Designing a minibinder against an archaeal YlbF family regulator

The target is a YlbF family regulator from Archaea.

Target sequence: MEMPLSEVIDRFVIVRLKMERIKTEDKKEEYKHYKKVIEDYKKQGFNIKQEWIDKLYETNRKIWDLEHDIRKGKEGLLGLEEVGRRAIQIREINKIRIAIKNEIVEATGSGFKDIKMNHASA

Starting minibinder sequence: NFNVDEDSEEGKAIAAKLKADFRASLAAIGDDDDEAIDKMIVSFPEEAQRKGVYPRFLDILIEEFT

Backbone model:
Amino acid sequence: MEMPLSEVIDRFVIVRLKMERIKTEDKKEEYKHYKKVIEDYKKQGFNIKQEWIDKLYETNRKIWDLEHDIRKGKEGLLGLEEVGRRAIQIREINKIRIAIKNEIVEATGSGFKDIKMNHASA
Amino acid sequence: NFNVDEDSEEGKAIAAKLKADFRASLAAIGDDDDEAIDKMIVSFPEEAQRKGVYPRFLDILIEEFT
């Protein structure tokens, strides 16, 4: 089963973010893989907008920073109520991420729209 | 449930059940009632702390919303 373009772009920007924030070489092969998959889609005739990549990156960056904050709760640096508030923020921003991915599906016809309520598997 | 080692097999089993209960609660509410979902989300950190799996619950919480 071929991975939809919207999912490929999302994973590409996530791997890019991981490399930038964790400063690890361990993700270099995964980065190259998704970059190649994007180029293969371009060769198939898909018009891949840089705007999609930029919006997904920024949305994922916001989620990353909120996740990092929540994990501070393991060290007692964030109270239980504030952990909950940050989780609500992650949920709200993830709706934006899903809307961008659905825009890509609608524009390209690659894949199925994802209406994520609480997880990606629905 | 008090002071369980979260990385033990017992702690993992408690966290897995909490994850399953969390997902079941979300499914029961449905995706149209954002207020009910938000209220449920803010209650789970305290429940996870009471069950002794708070650090592992933070990973569950992030996983469920990304």

Every structure and every verdict on binding here comes from computation, and none has been measured.

1. What happens with Asp38Leu, in the binder's second helix? The starting sequence is the working design, and the prediction cannot place it reliably on the target, so Asp38 has no known partners. The new design ranks about the same, and the swap is not kept. Its position on the target is just as uncertain. Trading a negative charge for a hydrophobic side chain here is evidently not enough to define an interface.

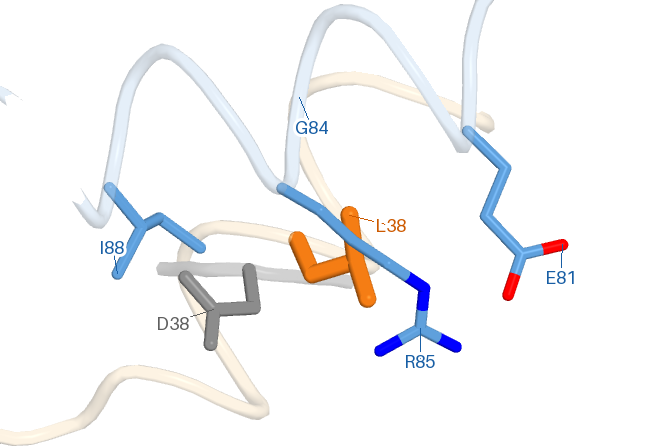
Asp38Leu near the target's Glu81, Gly84, Arg85 and Ile88, with the old binder overlaid on the new pose; in the close-ups, old side chains are gray, new ones orange and target residues blue. The close-ups each come from a single predicted structure, whose polar contacts are dashed; the discussion ignores those that don't recur across predictions.

2. What do Gly30Ile and Ile37Glu do together? The binder's Gly30 lies in the loop after the first helix and Ile37 in the second helix, and neither has contacts that can be trusted. This design ranks worse, and both swaps are dropped. It still finds no definite place on the target. The loop may need the flexibility of glycine, or position 37 may need to be hydrophobic, but the paired change cannot separate these possibilities.

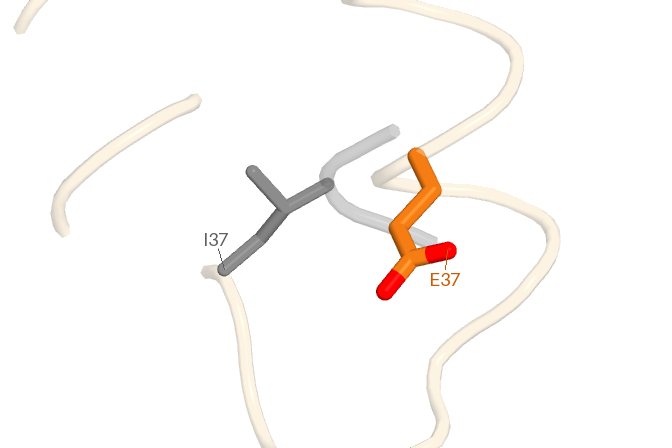
Ile37Glu, with the old binder overlaid on the new pose and no target residue near enough to be drawn.

3. How does Gly30Phe fare alongside Ile37Glu? The same loop glycine and helical isoleucine of the binder are replaced, again with no established partners. The result is a predicted loss, so the working design stands. The binding mode remains unresolved. This design and the previous one share Glu37, but both also put a bulky residue in place of glycine, so the glutamate cannot be singled out.

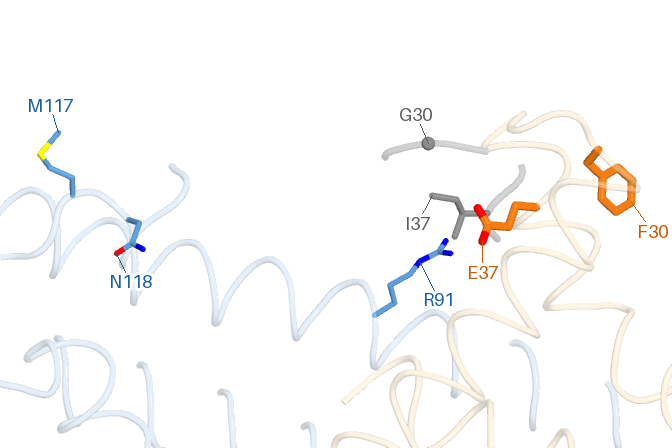
Ile37Glu and Gly30Phe, with the target's Arg91, Met117 and Asn118.

4. What comes of Leu26Met with Asp31Glu? Leu26 belongs to the binder's first helix and Asp31 to the following loop, and what they touch is unknown at this stage. Computed binding goes down, and neither swap is retained. Each preserves the general chemistry of its position while extending the side chain's reach. With no dependable model of the complex, contacts cannot explain the decline.

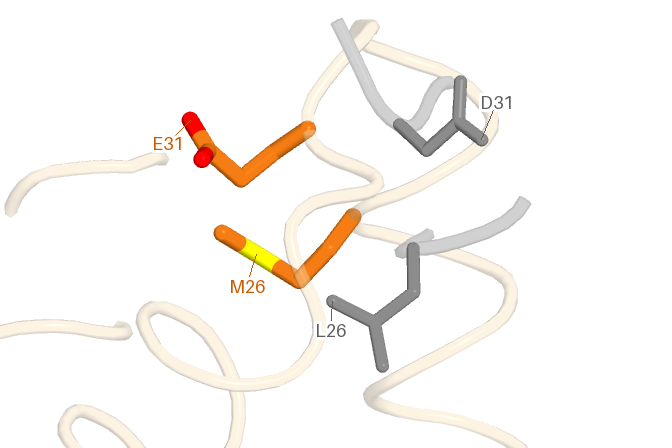
Asp31Glu and Leu26Met, with the old binder overlaid on the new pose and no target residue within drawing range.

5. What is the effect of Asp59Glu, in the binder's third helix? Asp59, too, has no partner that can be assigned. The ranking hardly moves, and aspartate stays. The swap keeps the negative charge and adds one methylene group, a small change that leaves the binder's placement as doubtful as before.

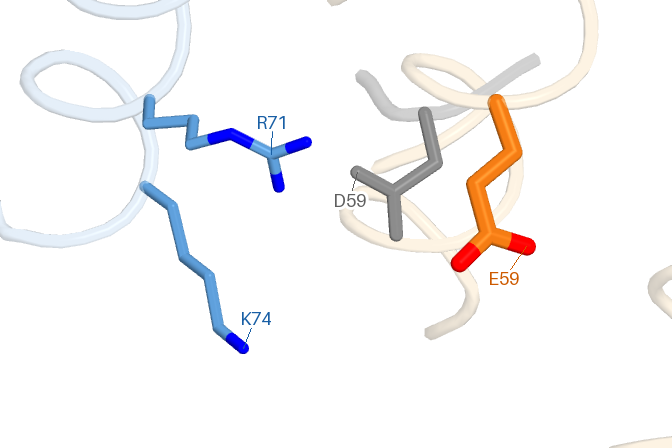
Asp59Glu, with the target's Arg71 and Lys74.

6. What follows from Pro45Ala and Pro55Ser? These prolines sit in the binder's second and third helices, respectively, with no reliable contacts. Predicted affinity increases greatly, and this becomes the working design. The binder now takes up a well-defined position, with Ala45 resting against the target's Leu80 and Ser55 against its Lys74. Proline lacks the backbone NH used in helical hydrogen bonding, and its ring restricts the local shape. Replacing the prolines plausibly lets these helices fit the target, with small side chains that allow a close approach. Since the swaps arrive together, the credit belongs to the pair.

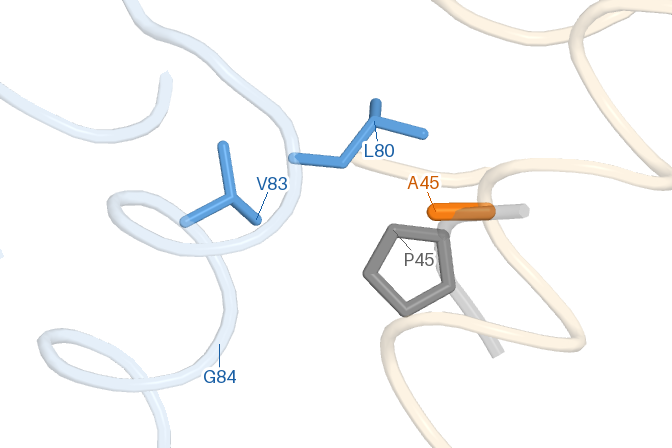
Pro45Ala, with the target's Leu80, Val83 and Gly84.

7. How does the complex respond to Ile41His and Leu58Phe? In the binder's second helix, Ile41 lies against the target's Gly84 and Ile88. In the third, Leu58 nestles among the target's Ile70, Gly73, Lys74 and Val83. The design ranks far worse and is set aside. The prediction no longer settles on a binding position. Glycines in target helices leave shallow hollows that an aliphatic side chain can cover closely. A polar histidine may suit such a surface poorly, and a rigid phenyl ring may crowd it, though either swap could account for most of the damage.

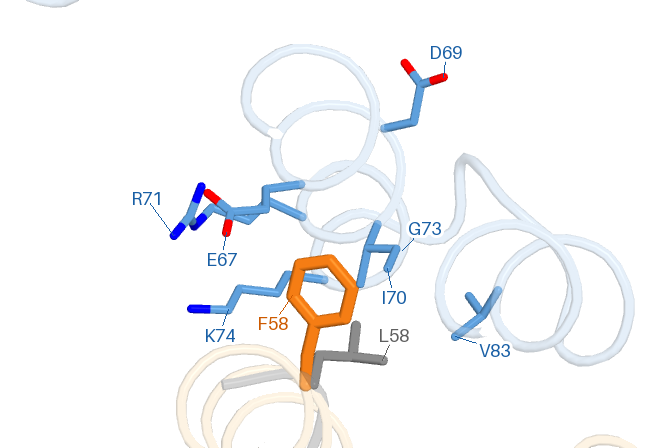
Leu58Phe, overlaid on the working design's pose, with target residues including Ile70, Gly73, Lys74 and Val83.

8. What does Phe65Asp do near the end of the binder's third helix? Phe65 leans on the target's Ala87 and Arg91. The predicted loss is large, and the swap is rejected. Once again the binder cannot be placed with confidence. An aspartate might seem a natural partner for arginine, but the arginine side chain also has a hydrocarbon stem, which offers a nonpolar surface together with Ala87. A short, charged residue probably leaves that surface uncovered and is costly to bury.

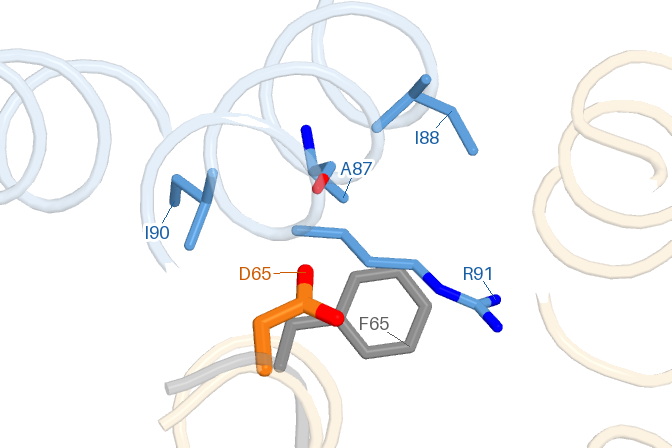
Phe65Asp, overlaid on the working design's pose, with the target's Ala87, Ile88, Ile90 and Arg91.

9. Where do Asp38Ala and Thr66Ser take the design? The binder's Asp38 only grazes the target's Gly84, Arg85 and Ile88, while Thr66, at the end of the chain, sits against the target's Glu67 and Ile90. The new design is superior by the score, and both swaps are carried forward. Ala38 just brushes Ile88, and Ser66 forms a hydrogen bond to Glu67 while giving up the Ile90 contact. Alanine favors a helix and removes a charge from beside a hydrophobic target residue, and the unbranched serine may aim its hydroxyl more freely. Either effect, or both, could underlie the predicted gain.

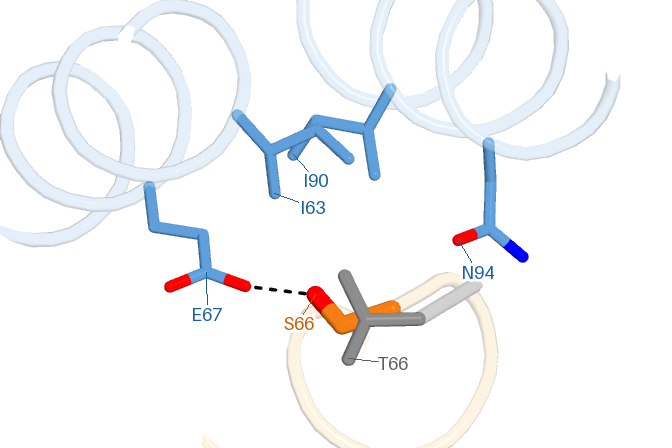
Thr66Ser, with the target's Ile63, Glu67, Ile90 and Asn94.

10. What about Phe65Met? The binder's phenylalanine still rests on the target's Ala87 and Arg91. Computed binding goes up, and methionine joins the working design. Met65 keeps those contacts and also reaches the target's Ile90. Elsewhere, the binder's Leu26 comes against Arg91, while the backbone of its Asp31 loses a hydrogen bond to that arginine. Taken with the aspartate result, this suggests that position 65 needs a sizable nonpolar side chain, and that a flexible one follows this surface better than a flat ring.

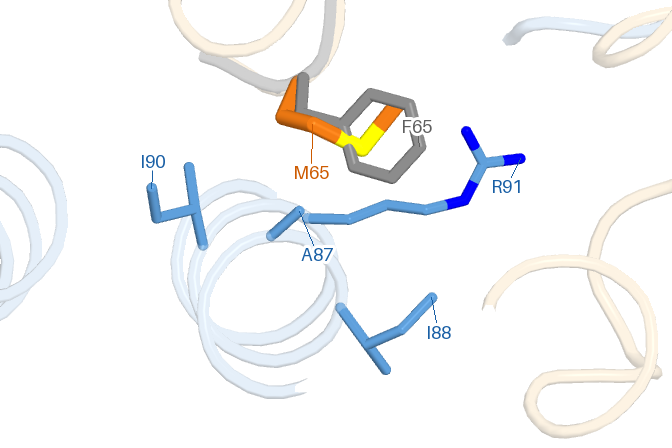
Phe65Met, with the target's Ala87, Ile88, Ile90 and Arg91.

11. What does Leu58Met bring? The binder's Leu58 occupies the patch formed by the target's Ile70, Gly73, Lys74 and Val83. Predicted affinity decreases, so leucine remains. Met58 holds on to Ile70, Lys74 and Val83 but loses Gly73, which the binder's Tyr54 now touches instead. The branched tip of leucine probably fills this hollow better than an unbranched chain does. The methionine that suits position 65 is therefore no general substitute for other hydrophobic residues.

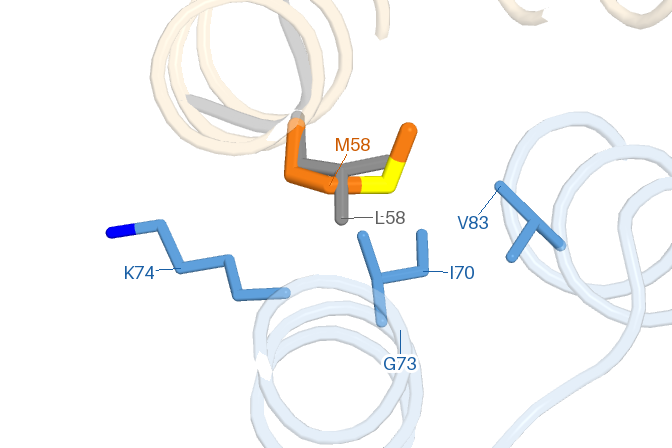
Leu58Met, with the target's Ile70, Gly73, Lys74 and Val83.

12. What results when Gln49Lys accompanies Leu58Met? Gln49, in the binder's second helix, lies along the target's Leu80, and Leu58 has its usual place among Ile70, Gly73, Lys74 and Val83. This design is far inferior by the score, and neither swap survives. Lys49 makes only glancing contact with Leu80, and Met58 again misses Gly73. The binder's Tyr54 gains contact with Gly73 and Lys74, including a hydrogen bond to the Gly73 backbone, but that does not compensate. Because the drop exceeds that of Leu58Met alone, the lysine seems to add a cost, perhaps by leaving Leu80 less well covered.

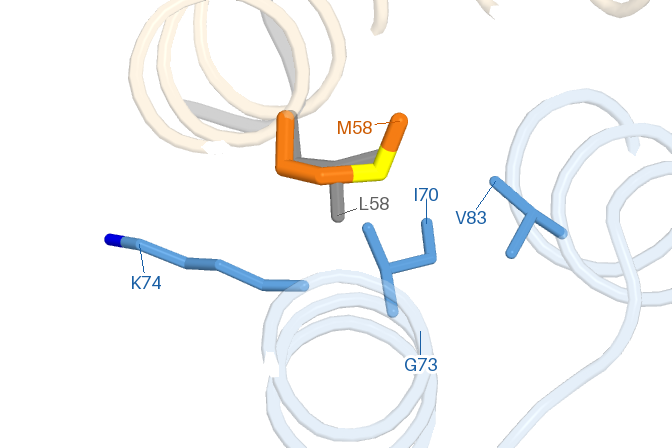
Leu58Met in the design that also carries Gln49Lys, with the target's Ile70, Gly73, Lys74 and Val83.

13. What is the consequence of Asp34Lys, early in the binder's second helix? Asp34 touches the target's Ile88 and lies near the like charge of its Glu92. Computed binding is essentially unchanged, and the working design keeps aspartate. Lys34 preserves the Ile88 contact and lies against Glu92, forming a salt bridge with it. Turning repulsion into attraction looks favorable, but an ion pair at the edge of an interface competes with water and restrains a mobile side chain, which may cancel the benefit.

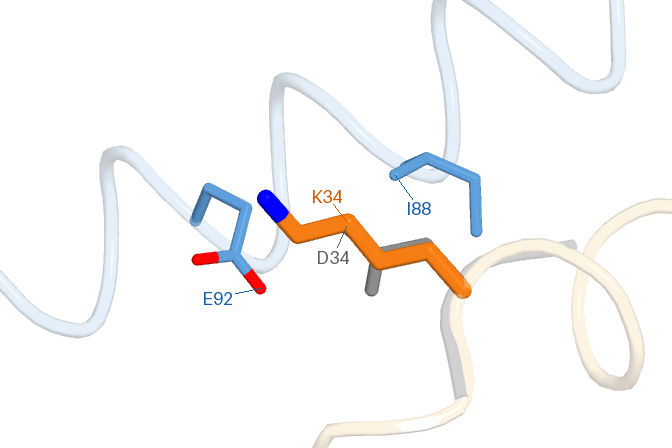
Asp34Lys, with the target's Ile88 and Glu92.

14. How does Val42Ser play out? Val42, in the binder's second helix, presses against the target's Leu80 and Glu81. The design ranks about level with the working design and is not adopted. Ser42 only skims Leu80, and the binder's Glu46 also loses touch with that leucine. These contacts appear to be dispensable, possibly because other binder residues, including Ala45 and Gln49, still cover Leu80.

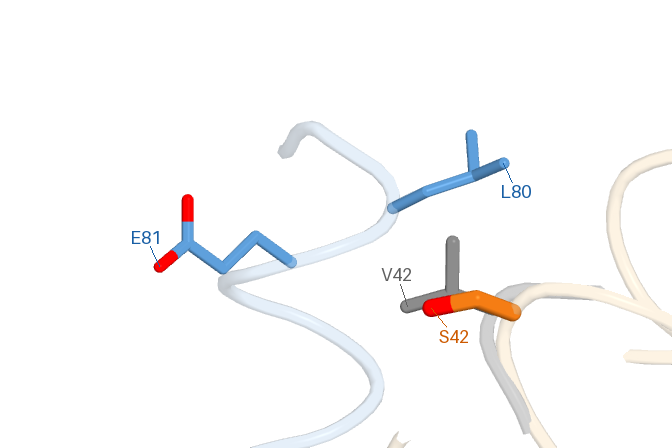
Val42Ser, with the target's Leu80 and Glu81.

15. What happens when Ala36Glu is paired with Leu58Met? Ala36, in the binder's second helix, has no consistent contact with the target, whereas Leu58 meets the target's Ile70, Gly73, Lys74 and Val83. Computed binding goes down sharply, and both swaps are discarded. Glu36 also stays clear of the target. Met58 retains only Lys74 and Val83, and the binder's Gln49 comes away from the target's Leu80, although Tyr54 again meets Lys74 and hydrogen bonds to the Gly73 backbone. No direct contact explains why Glu36 deepens the predicted loss seen with Leu58Met alone. It might act through the binder's own structure, since it adds negative charge to an already acidic stretch.

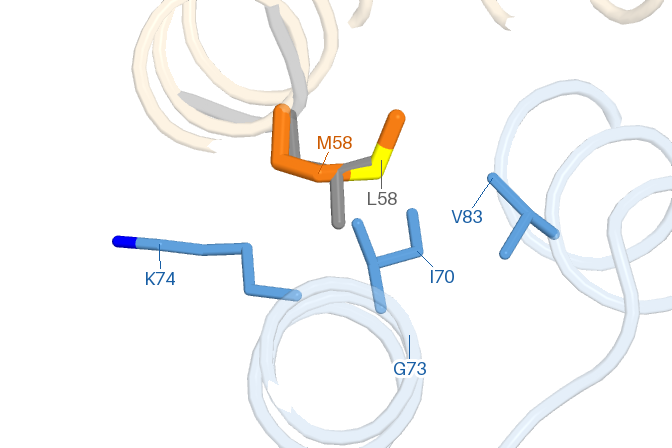
Leu58Met in the design that also carries Ala36Glu, with the target's Ile70, Gly73, Lys74 and Val83.

16. What do Ile37Leu and Met40Ala do to the binder's second helix? Ile37 sits against the target's Ile88 and Arg91, and Met40 makes no regular contact across the interface. Predicted affinity holds about steady, and the working design is unchanged. Leu37 meets the same target residues and Ala40 remains out of contact, while the binder's Leu26 slips off Arg91. Position 37 seems to accept either branched hydrophobic residue, at least in this pairing.

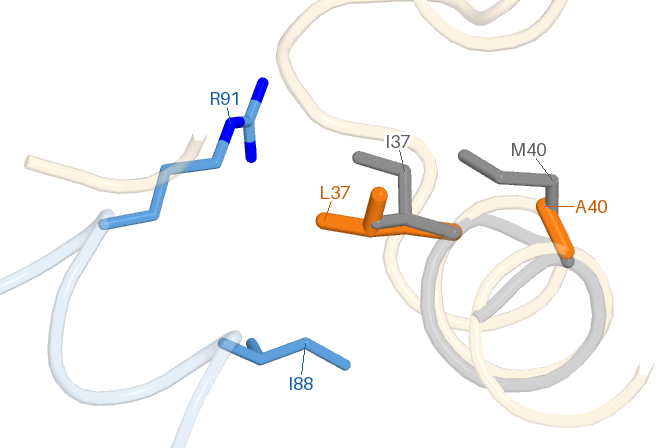
Ile37Leu and Met40Ala, with the target's Ile88 and Arg91.

17. What does Ala27Leu do in the binder's first helix? Ala27 has no lasting partner on the target. There is no clear predicted gain or loss, and alanine stays. Leu27 finds no lasting partner either, so its extra hydrophobic surface presumably adds nothing to the interface.

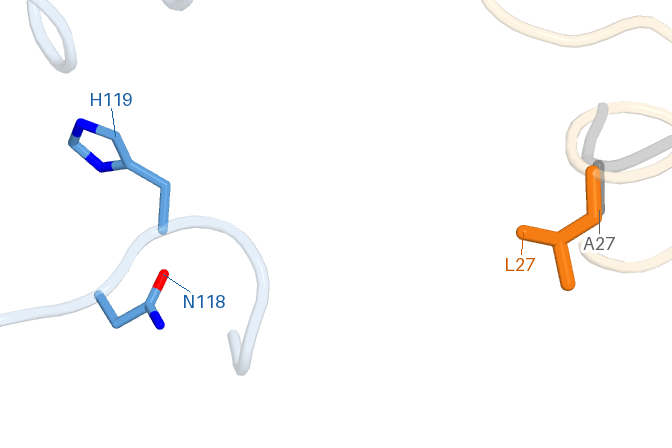
Ala27Leu, with the target's Asn118 and His119.

The best design overall is design 10, which carries Asp38Ala, Pro45Ala, Pro55Ser, Phe65Met and Thr66Ser. It ranks far better than the starting sequence, and its interface is predicted with confidence.

Final minibinder sequence: NFNVDEDSEEGKAIAAKLKADFRASLAAIGDDDDEAIAKMIVSFAEEAQRKGVYSRFLDILIEEMS

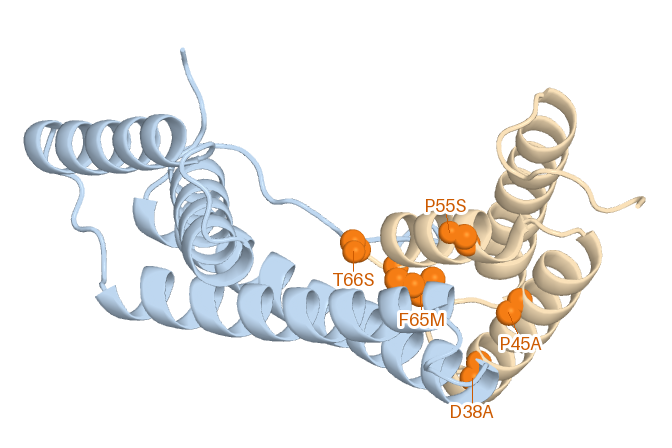
The whole final complex, with the target in pale blue, the binder in pale orange and the side chains that differ from the start as orange spheres.

What, then, does this target want from a binder? The predictions favor close, largely nonpolar contact with its helical surface from Glu67 to Arg91, supplied mainly by the binder's second and third helices. The clearest preferences are for a branched leucine at binder position 58, among the target's Ile70, Gly73, Lys74 and Val83, and a flexible methionine at 65, across Ala87, Ile90 and Arg91. Small residues in place of the prolines at 45 and 55 are favored as a pair, as are alanine at 38 and a serine at 66 that hydrogen bonds to the target's Glu67.

Around these, the model places the binder's Ile41 over the target's Gly84, and isoleucine or leucine at 37 against Ile88 and Arg91. The binder's Ala45, Gln49 and Tyr54 help cover the target's Leu80. The binder's Leu61 meets Ala87 and its Ile62 meets Glu67, Ile70 and Arg71, though neither is varied here. Salt bridges join the binder's Asp31 to Arg91 and its Asp59 to Lys74.

The predictions argue against keeping both prolines, against aspartate at 65 and against methionine at 58, especially alongside lysine at 49 or glutamate at 36. They also disfavor histidine at 41 combined with phenylalanine at 58. A new salt bridge at 34, a smaller residue at 42 or more bulk at 27 makes little computed difference, so the fit of the central hydrophobic side chains deserves attention first.